The target is a DUF1330 domain-containing protein from Gammaproteobacteria.

Target sequence: MGFQRIMALHVHDELEYQAYRDAMLPILHFYGGDFGYDFAVSEVLNSKTNSQINRVFTIDFPSEELMNAFLVMSPICL

Starting minibinder: NSNSMKIKLGGFSGEFKTMEEMKEAAIEWAKKNPDKVKKVVGGVEDEELALAIFLFHLYFLWLLASQ

This is the structural model for those sequences.
Amino acid sequence: MGFQRIMALHVHDELEYQAYRDAMLPILHFYGGDFGYDFAVSEVLNSKTNSQINRVFTIDFPSEELMNAFLVMSPICL
Amino acid sequence: NSNSMKIKLGGFSGEFKTMEEMKEAAIEWAKKNPDKVKKVVGGVEDEELALAIFLFHLYFLWLLASQ
Repeated sequence: MGFQRIMALHVHDELEYQAYRDAMLPILHFYGGDFGYDFAVSEVLNSKTNSQINRVFTIDFPSEELMNAFLVMSPICL
Repeated sequence: NSNSMKIKLGGFSGEFKTMEEMKEAAIEWAKKNPDKVKKVVGGVEDEELALAIFLFHLYFLWLLASQ
């Protein structure tokens, strides 16, 4: 078992989403991480925001230290 | 704006119709400005990794702008 970060976003263009994932992958690998699940959202039953989230994915790391190193160096936390 | 987005990061700036157009411009700019790329990504000595992180930042900004 490792450390998992759940990400949720609105995908406007599937090709742009794939390009984003392709850009992230080598950086994930440098920090010992990788992609986990990648879910299309069929229906949002409840939300605290008006965001139209339609995609949920995970990134997985073998340790909390590696996950934090990735998050600090990446725009995901910006 | 029918289909162009304004993107700005670390001295790189422009207006682009597609993510691929932005990527191509960013790579060309980064070749001429390696010191500025390193400033944005901070603490990364490997030039290939620094470029990868810089492009990843731009792609994230593109996704935000396209919402």

All structures and outcomes here are computed predictions, not laboratory measurements.

## Round 1: W62→R

In binder helix 3, W62 lies against target E16 and hydrogen-bonds to it. With arginine here, predicted binding is essentially unchanged, and the starting sequence remains the working design. R62 forms a salt bridge with E16, while binder L63 loses its contact with that residue. The gain and losses probably offset each other.

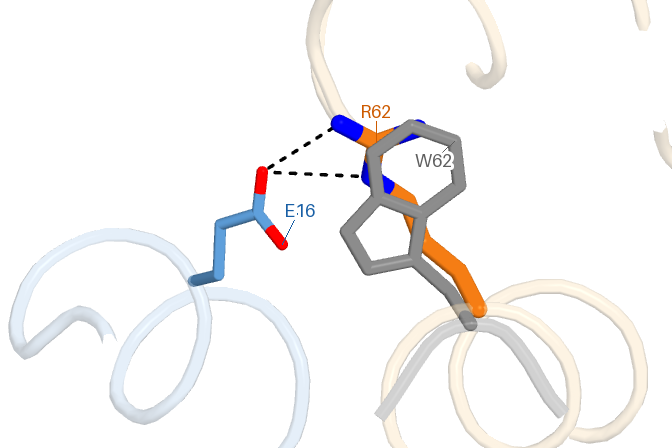
W62→R beside target E16, with the old side chain gray, the new one orange and target residues blue. Each close-up shows one of several predicted models, with close polar atoms joined by dashes; the text goes by what most predictions agree on, which may be fewer bonds.

## Round 2: F56→L

Binder F56, in helix 3, contacts target Y20, M24, I27, S74, P75 and I76. The leucine variant is predicted to bind more weakly. It cannot be placed reliably on the target, but leucine may be too small to span this largely hydrophobic patch.

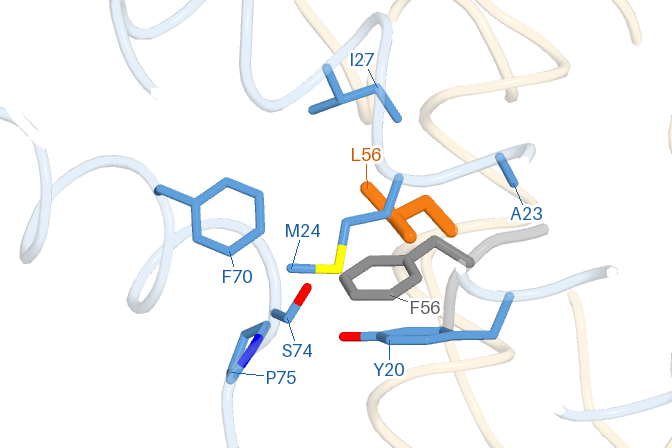
F56→L among target Y20, M24, I27, S74 and P75.

## Round 3: L49→S

L49, also in binder helix 3, rests against target F30. Serine reduces predicted binding. The variant's position on the target is uncertain, though a small polar side chain would be expected to cover the phenyl ring poorly.

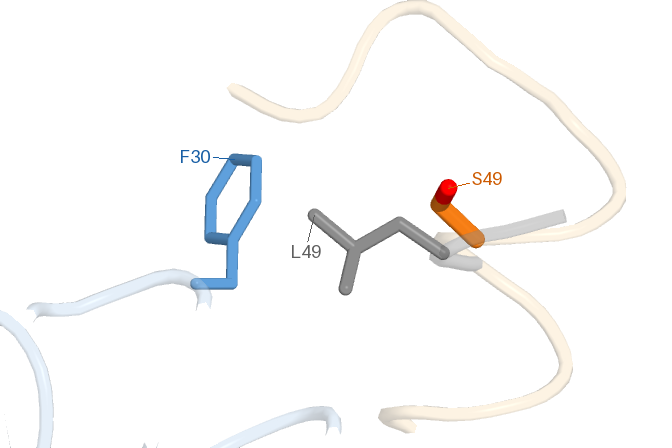
L49→S next to target F30.

## Round 4: L63→W

L63 in binder helix 3 touches target E16 and Y20. Predicted binding is reduced with tryptophan. No dependable arrangement of the complex emerges; the indole may be too bulky for the space leucine occupies.

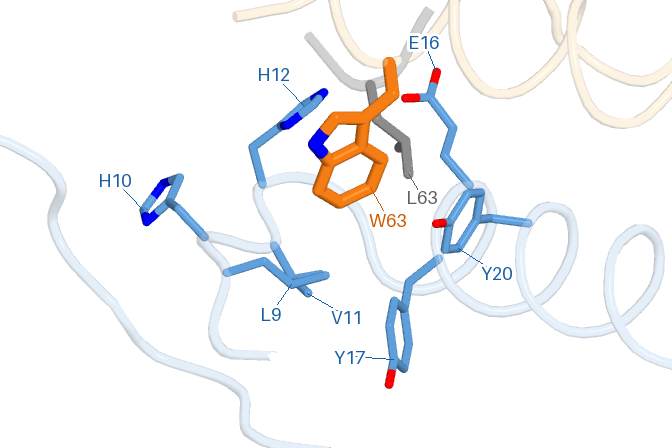
L63→W with target residues including L9, H12, E16 and Y20.

## Round 5: F60→S

F60 in binder helix 3 sits against target Y20 and P75. The serine variant is predicted to bind much more tightly and becomes the working design. S60 retains only the P75 contact, so the contacts alone do not explain the gain. One possibility is that the phenyl ring crowds the interface and its removal lets the helix settle better.

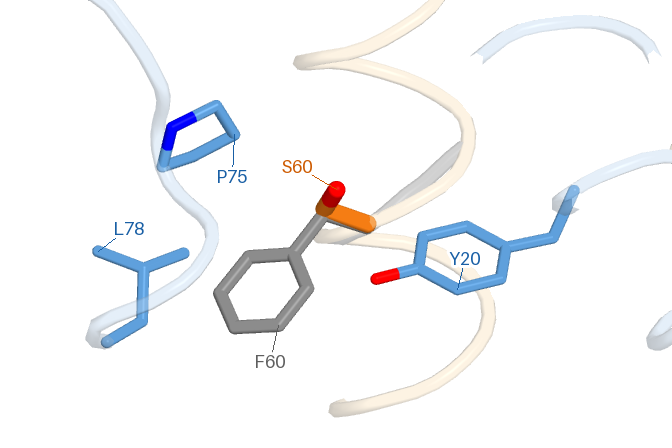
F60→S near target Y20, P75 and L78.

## Round 6: V44→A

V44 lies in a binder loop and has no persistent contact with the target. Alanine leaves predicted binding about the same and is not adopted. It makes no lasting contact either, which probably explains the neutral result.

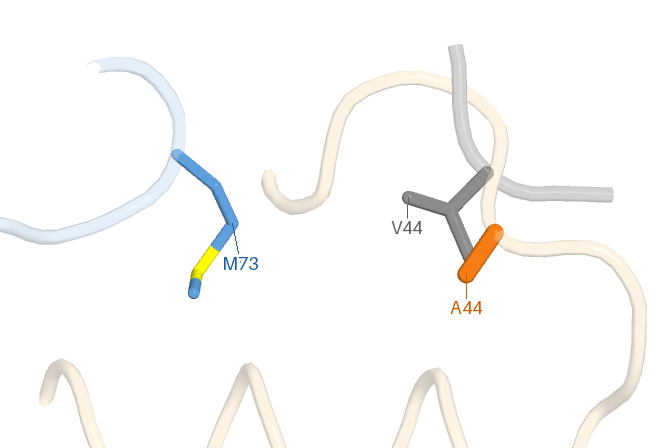
V44→A, shown with target M73.

## Round 7: A52→M

A52 in binder helix 3 only grazes target I27. Predicted binding holds level with methionine, so alanine stays. M52 reaches target P26 and I27, but binder Q67 loses a hydrogen bond to the backbone of target H10. The two effects may cancel, or both may be minor.

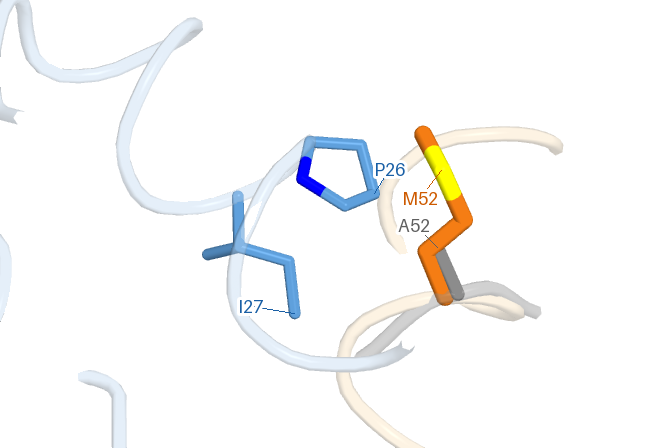
A52→M beside target P26 and I27.

## Round 8: M19→I

From binder helix 1, M19 leans on target E16. The isoleucine variant is predicted to bind more weakly. I19 still touches E16, so the contacts offer no explanation; a stiffer, β-branched side chain may fit less well than flexible methionine.

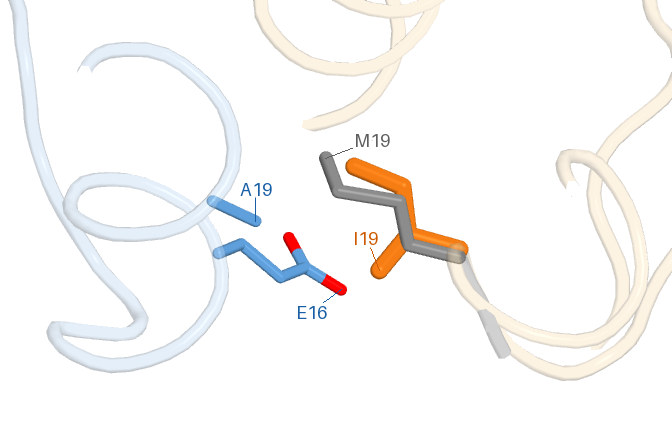
M19→I near target E16 and A19.

## Round 9: Q67→L

Q67, the binder's C-terminal loop residue, lies against target H10 and hydrogen-bonds to its backbone. Leucine reduces predicted binding. L67 still touches H10, but its hydrocarbon side chain cannot form the hydrogen bond, which may account for part of the loss.

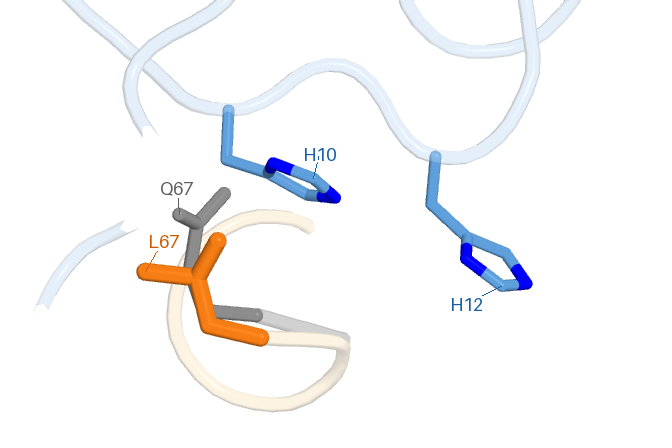
Q67→L with target H10 and H12.

## Round 10: Q67→I

Isoleucine now replaces binder Q67, with its packing and hydrogen bond at target H10. Predicted binding is again reduced. Like leucine, I67 keeps the packing without the bond, suggesting that this end of the binder is better served by a polar amide.

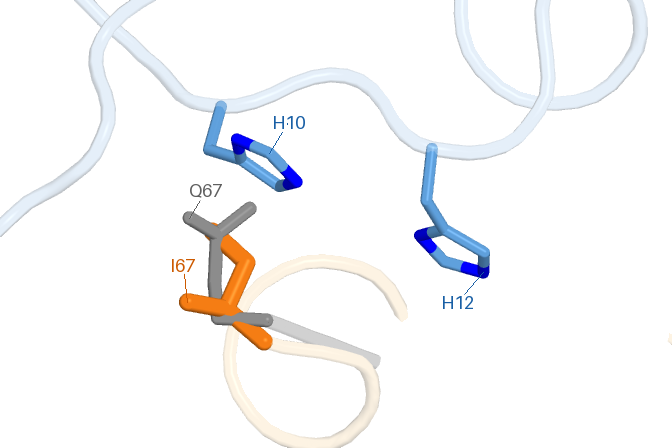
Q67→I with target H10 and H12.

## Round 11: L63→T

In the working design, binder L63 contacts target Y20. With threonine, the binder is predicted to bind far more weakly. T63 hardly reaches Y20, and a new contact between binder L64 and target L78 does not compensate. Threonine is probably too short and polar to replace leucine against the aromatic ring.

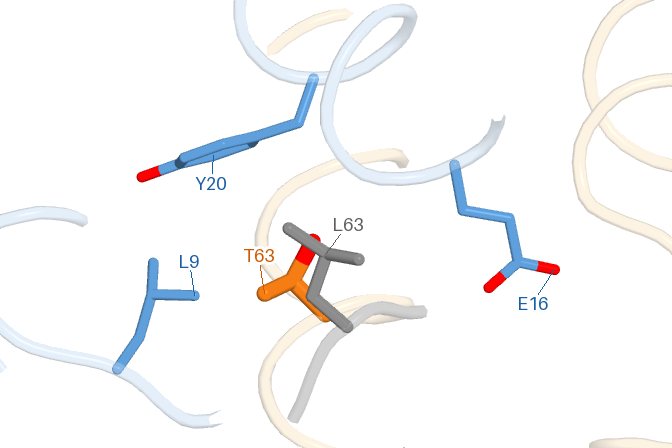
L63→T near target L9, E16 and Y20.

## Round 12: A52→V

Valine replaces binder A52, which makes only glancing contact with target I27. Predicted binding is reduced. V52 packs more fully against I27, so lost contact is not the explanation. Because the larger, unbranched methionine is tolerated, valine's β-branching may be awkward at this helical position.

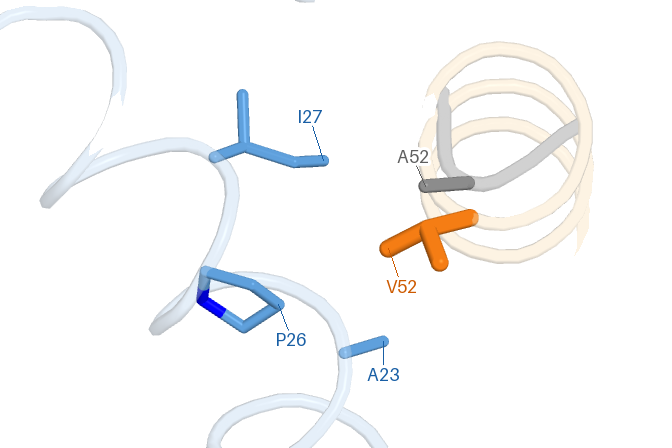
A52→V beside target A23, P26 and I27.

## Round 13: F56→Y

Binder F56 now contacts target Y20, M24, I27, F70, S74 and P75. Tyrosine improves predicted binding and joins S60 in the working design.

Y56 keeps most of these contacts, exchanges P75 for target M73 and hydrogen-bonds to S74. Elsewhere, binder S60 gains contact with target I76, and binder Q67 loses its bond to the target H10 backbone. The likely advantage is that the ring still covers the hydrophobic patch while the added hydroxyl finds a polar partner.

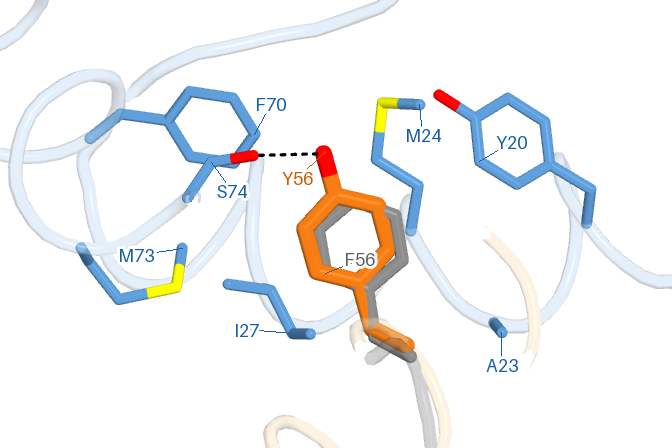
F56→Y among target Y20, M24, I27, F70, M73 and S74.

## Round 14: Y56→A

Alanine replaces binder Y56, which touches target Y20, M24, I27, F70 and M73 and hydrogen-bonds to S74. Predicted binding is sharply reduced. A56 touches only target A23. Binder M19 gains a backbone hydrogen bond with target E16, and binder Q67 regains its bond to target H10, but these do not make up the difference. Together with the leucine result, this suggests that the site needs a large aromatic ring.

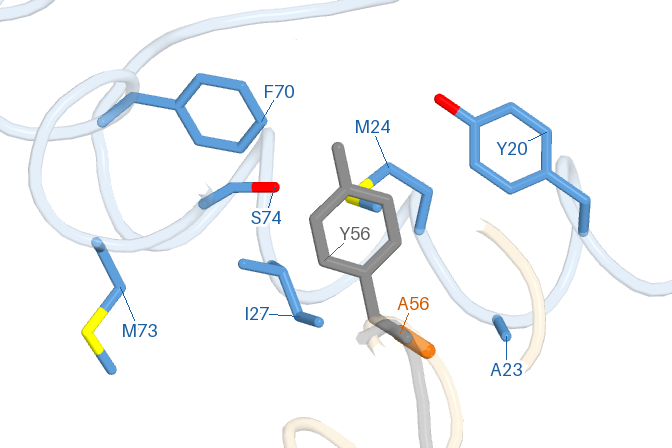
Y56→A among target Y20, A23, M24, I27, F70 and S74.

## Round 15: Q67→E

In the current working design, binder Q67 rests on target L9. The glutamate variant is predicted to bind more weakly. E67 instead contacts target H10 and hydrogen-bonds to target S51, so a hydrogen bond alone is evidently insufficient. Glutamine's neutral amide may suit this site better than either a negative charge or a hydrocarbon.

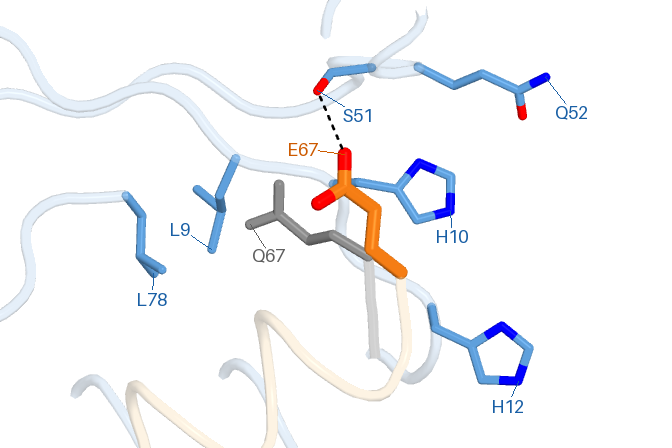
Q67→E with target residues including L9, H10 and S51.

## Round 16: L63→D

Binder L63 now lies against target Y20 and L78. Aspartate greatly reduces predicted binding. The modelled complex is too uncertain to assign contacts, but a short, charged side chain is probably costly between these largely nonpolar neighbours.

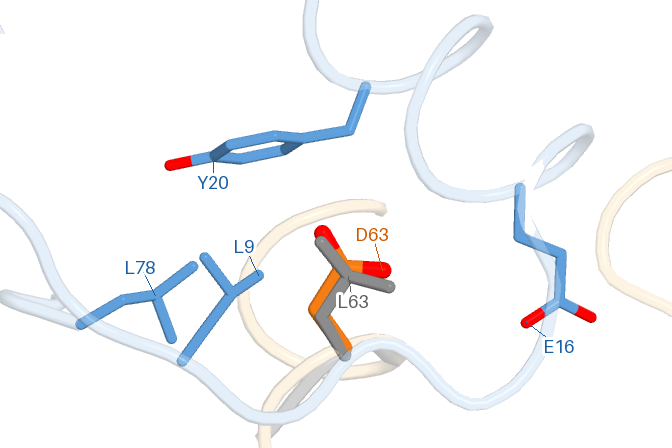
L63→D laid onto the earlier design's pose, with target L9, E16, Y20 and L78.

## Round 17: L63→Y

Tyrosine takes the place of binder L63, next to target Y20 and L78. This variant is predicted to bind much more weakly, and its placement is unresolved. With tryptophan, threonine and aspartate also disfavored, the site appears to need both leucine's moderate size and its hydrophobicity.

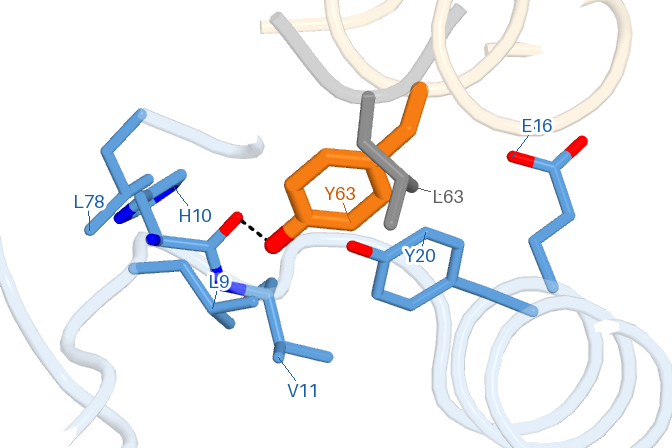
L63→Y with target residues including L9, E16, Y20 and L78.

## Round 18: L55→I

L55 sits in binder helix 3 without any sustained target contact. Predicted binding is improved by isoleucine, and the mutation is kept. I55 has no lasting target contact either, so the contacts do not explain the gain. It may act indirectly, through packing within the binder beside Y56.

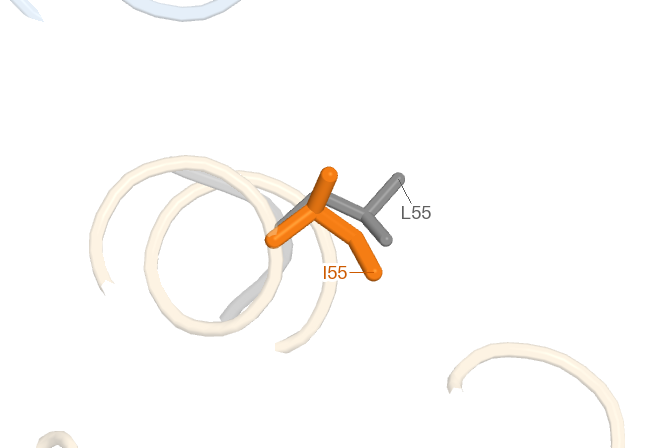
L55→I, with no target residue close enough to be drawn.

## Final design

The best design carries L55→I + F56→Y + F60→S. It is predicted to bind much more tightly than the starting minibinder, and its interface is modelled with confidence.

Final sequence: NSNSMKIKLGGFSGEFKTMEEMKEAAIEWAKKNPDKVKKVVGGVEDEELALAIFIYHLYSLWLLASQ

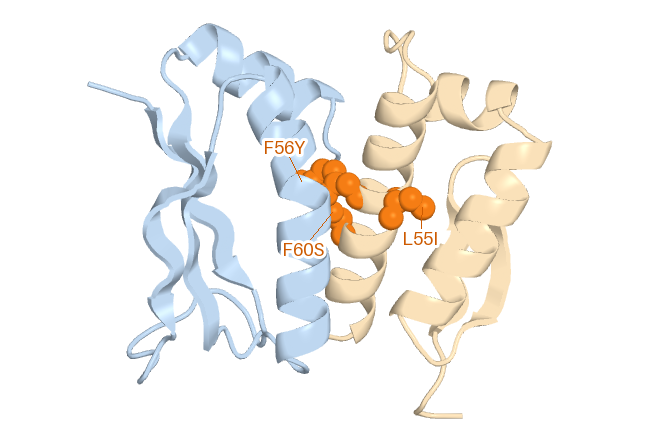
The final complex, with the target pale blue, the binder pale orange and side chains that differ from the start as orange spheres.

## What the predictions favor

The predictions favor an interface carried by binder helix 3, especially positions 56 and 63. Position 56 needs an aromatic ring against target Y20, M24, I27 and F70, preferably tyrosine, which also hydrogen-bonds to target S74. Position 63 favors leucine against target Y20. At binder position 60, a small serine does far better than phenylalanine, and away from the contact surface, position 55 favors isoleucine over leucine.

Around this core, the preferred binder residues are L49 against target F30, M19 against target E16 and Q67 beside target H10. Binder position 62 can pair with E16 through either tryptophan or arginine, and position 52 accepts alanine or methionine.

The predictions argue against smaller aliphatic residues at binder position 56 and against aromatic, short polar or acidic residues at 63. They also disfavor serine at 49, β-branched residues at 19 and 52, and aliphatic or acidic replacements at 67. Added contact alone, as at position 52, does not ensure tighter predicted binding.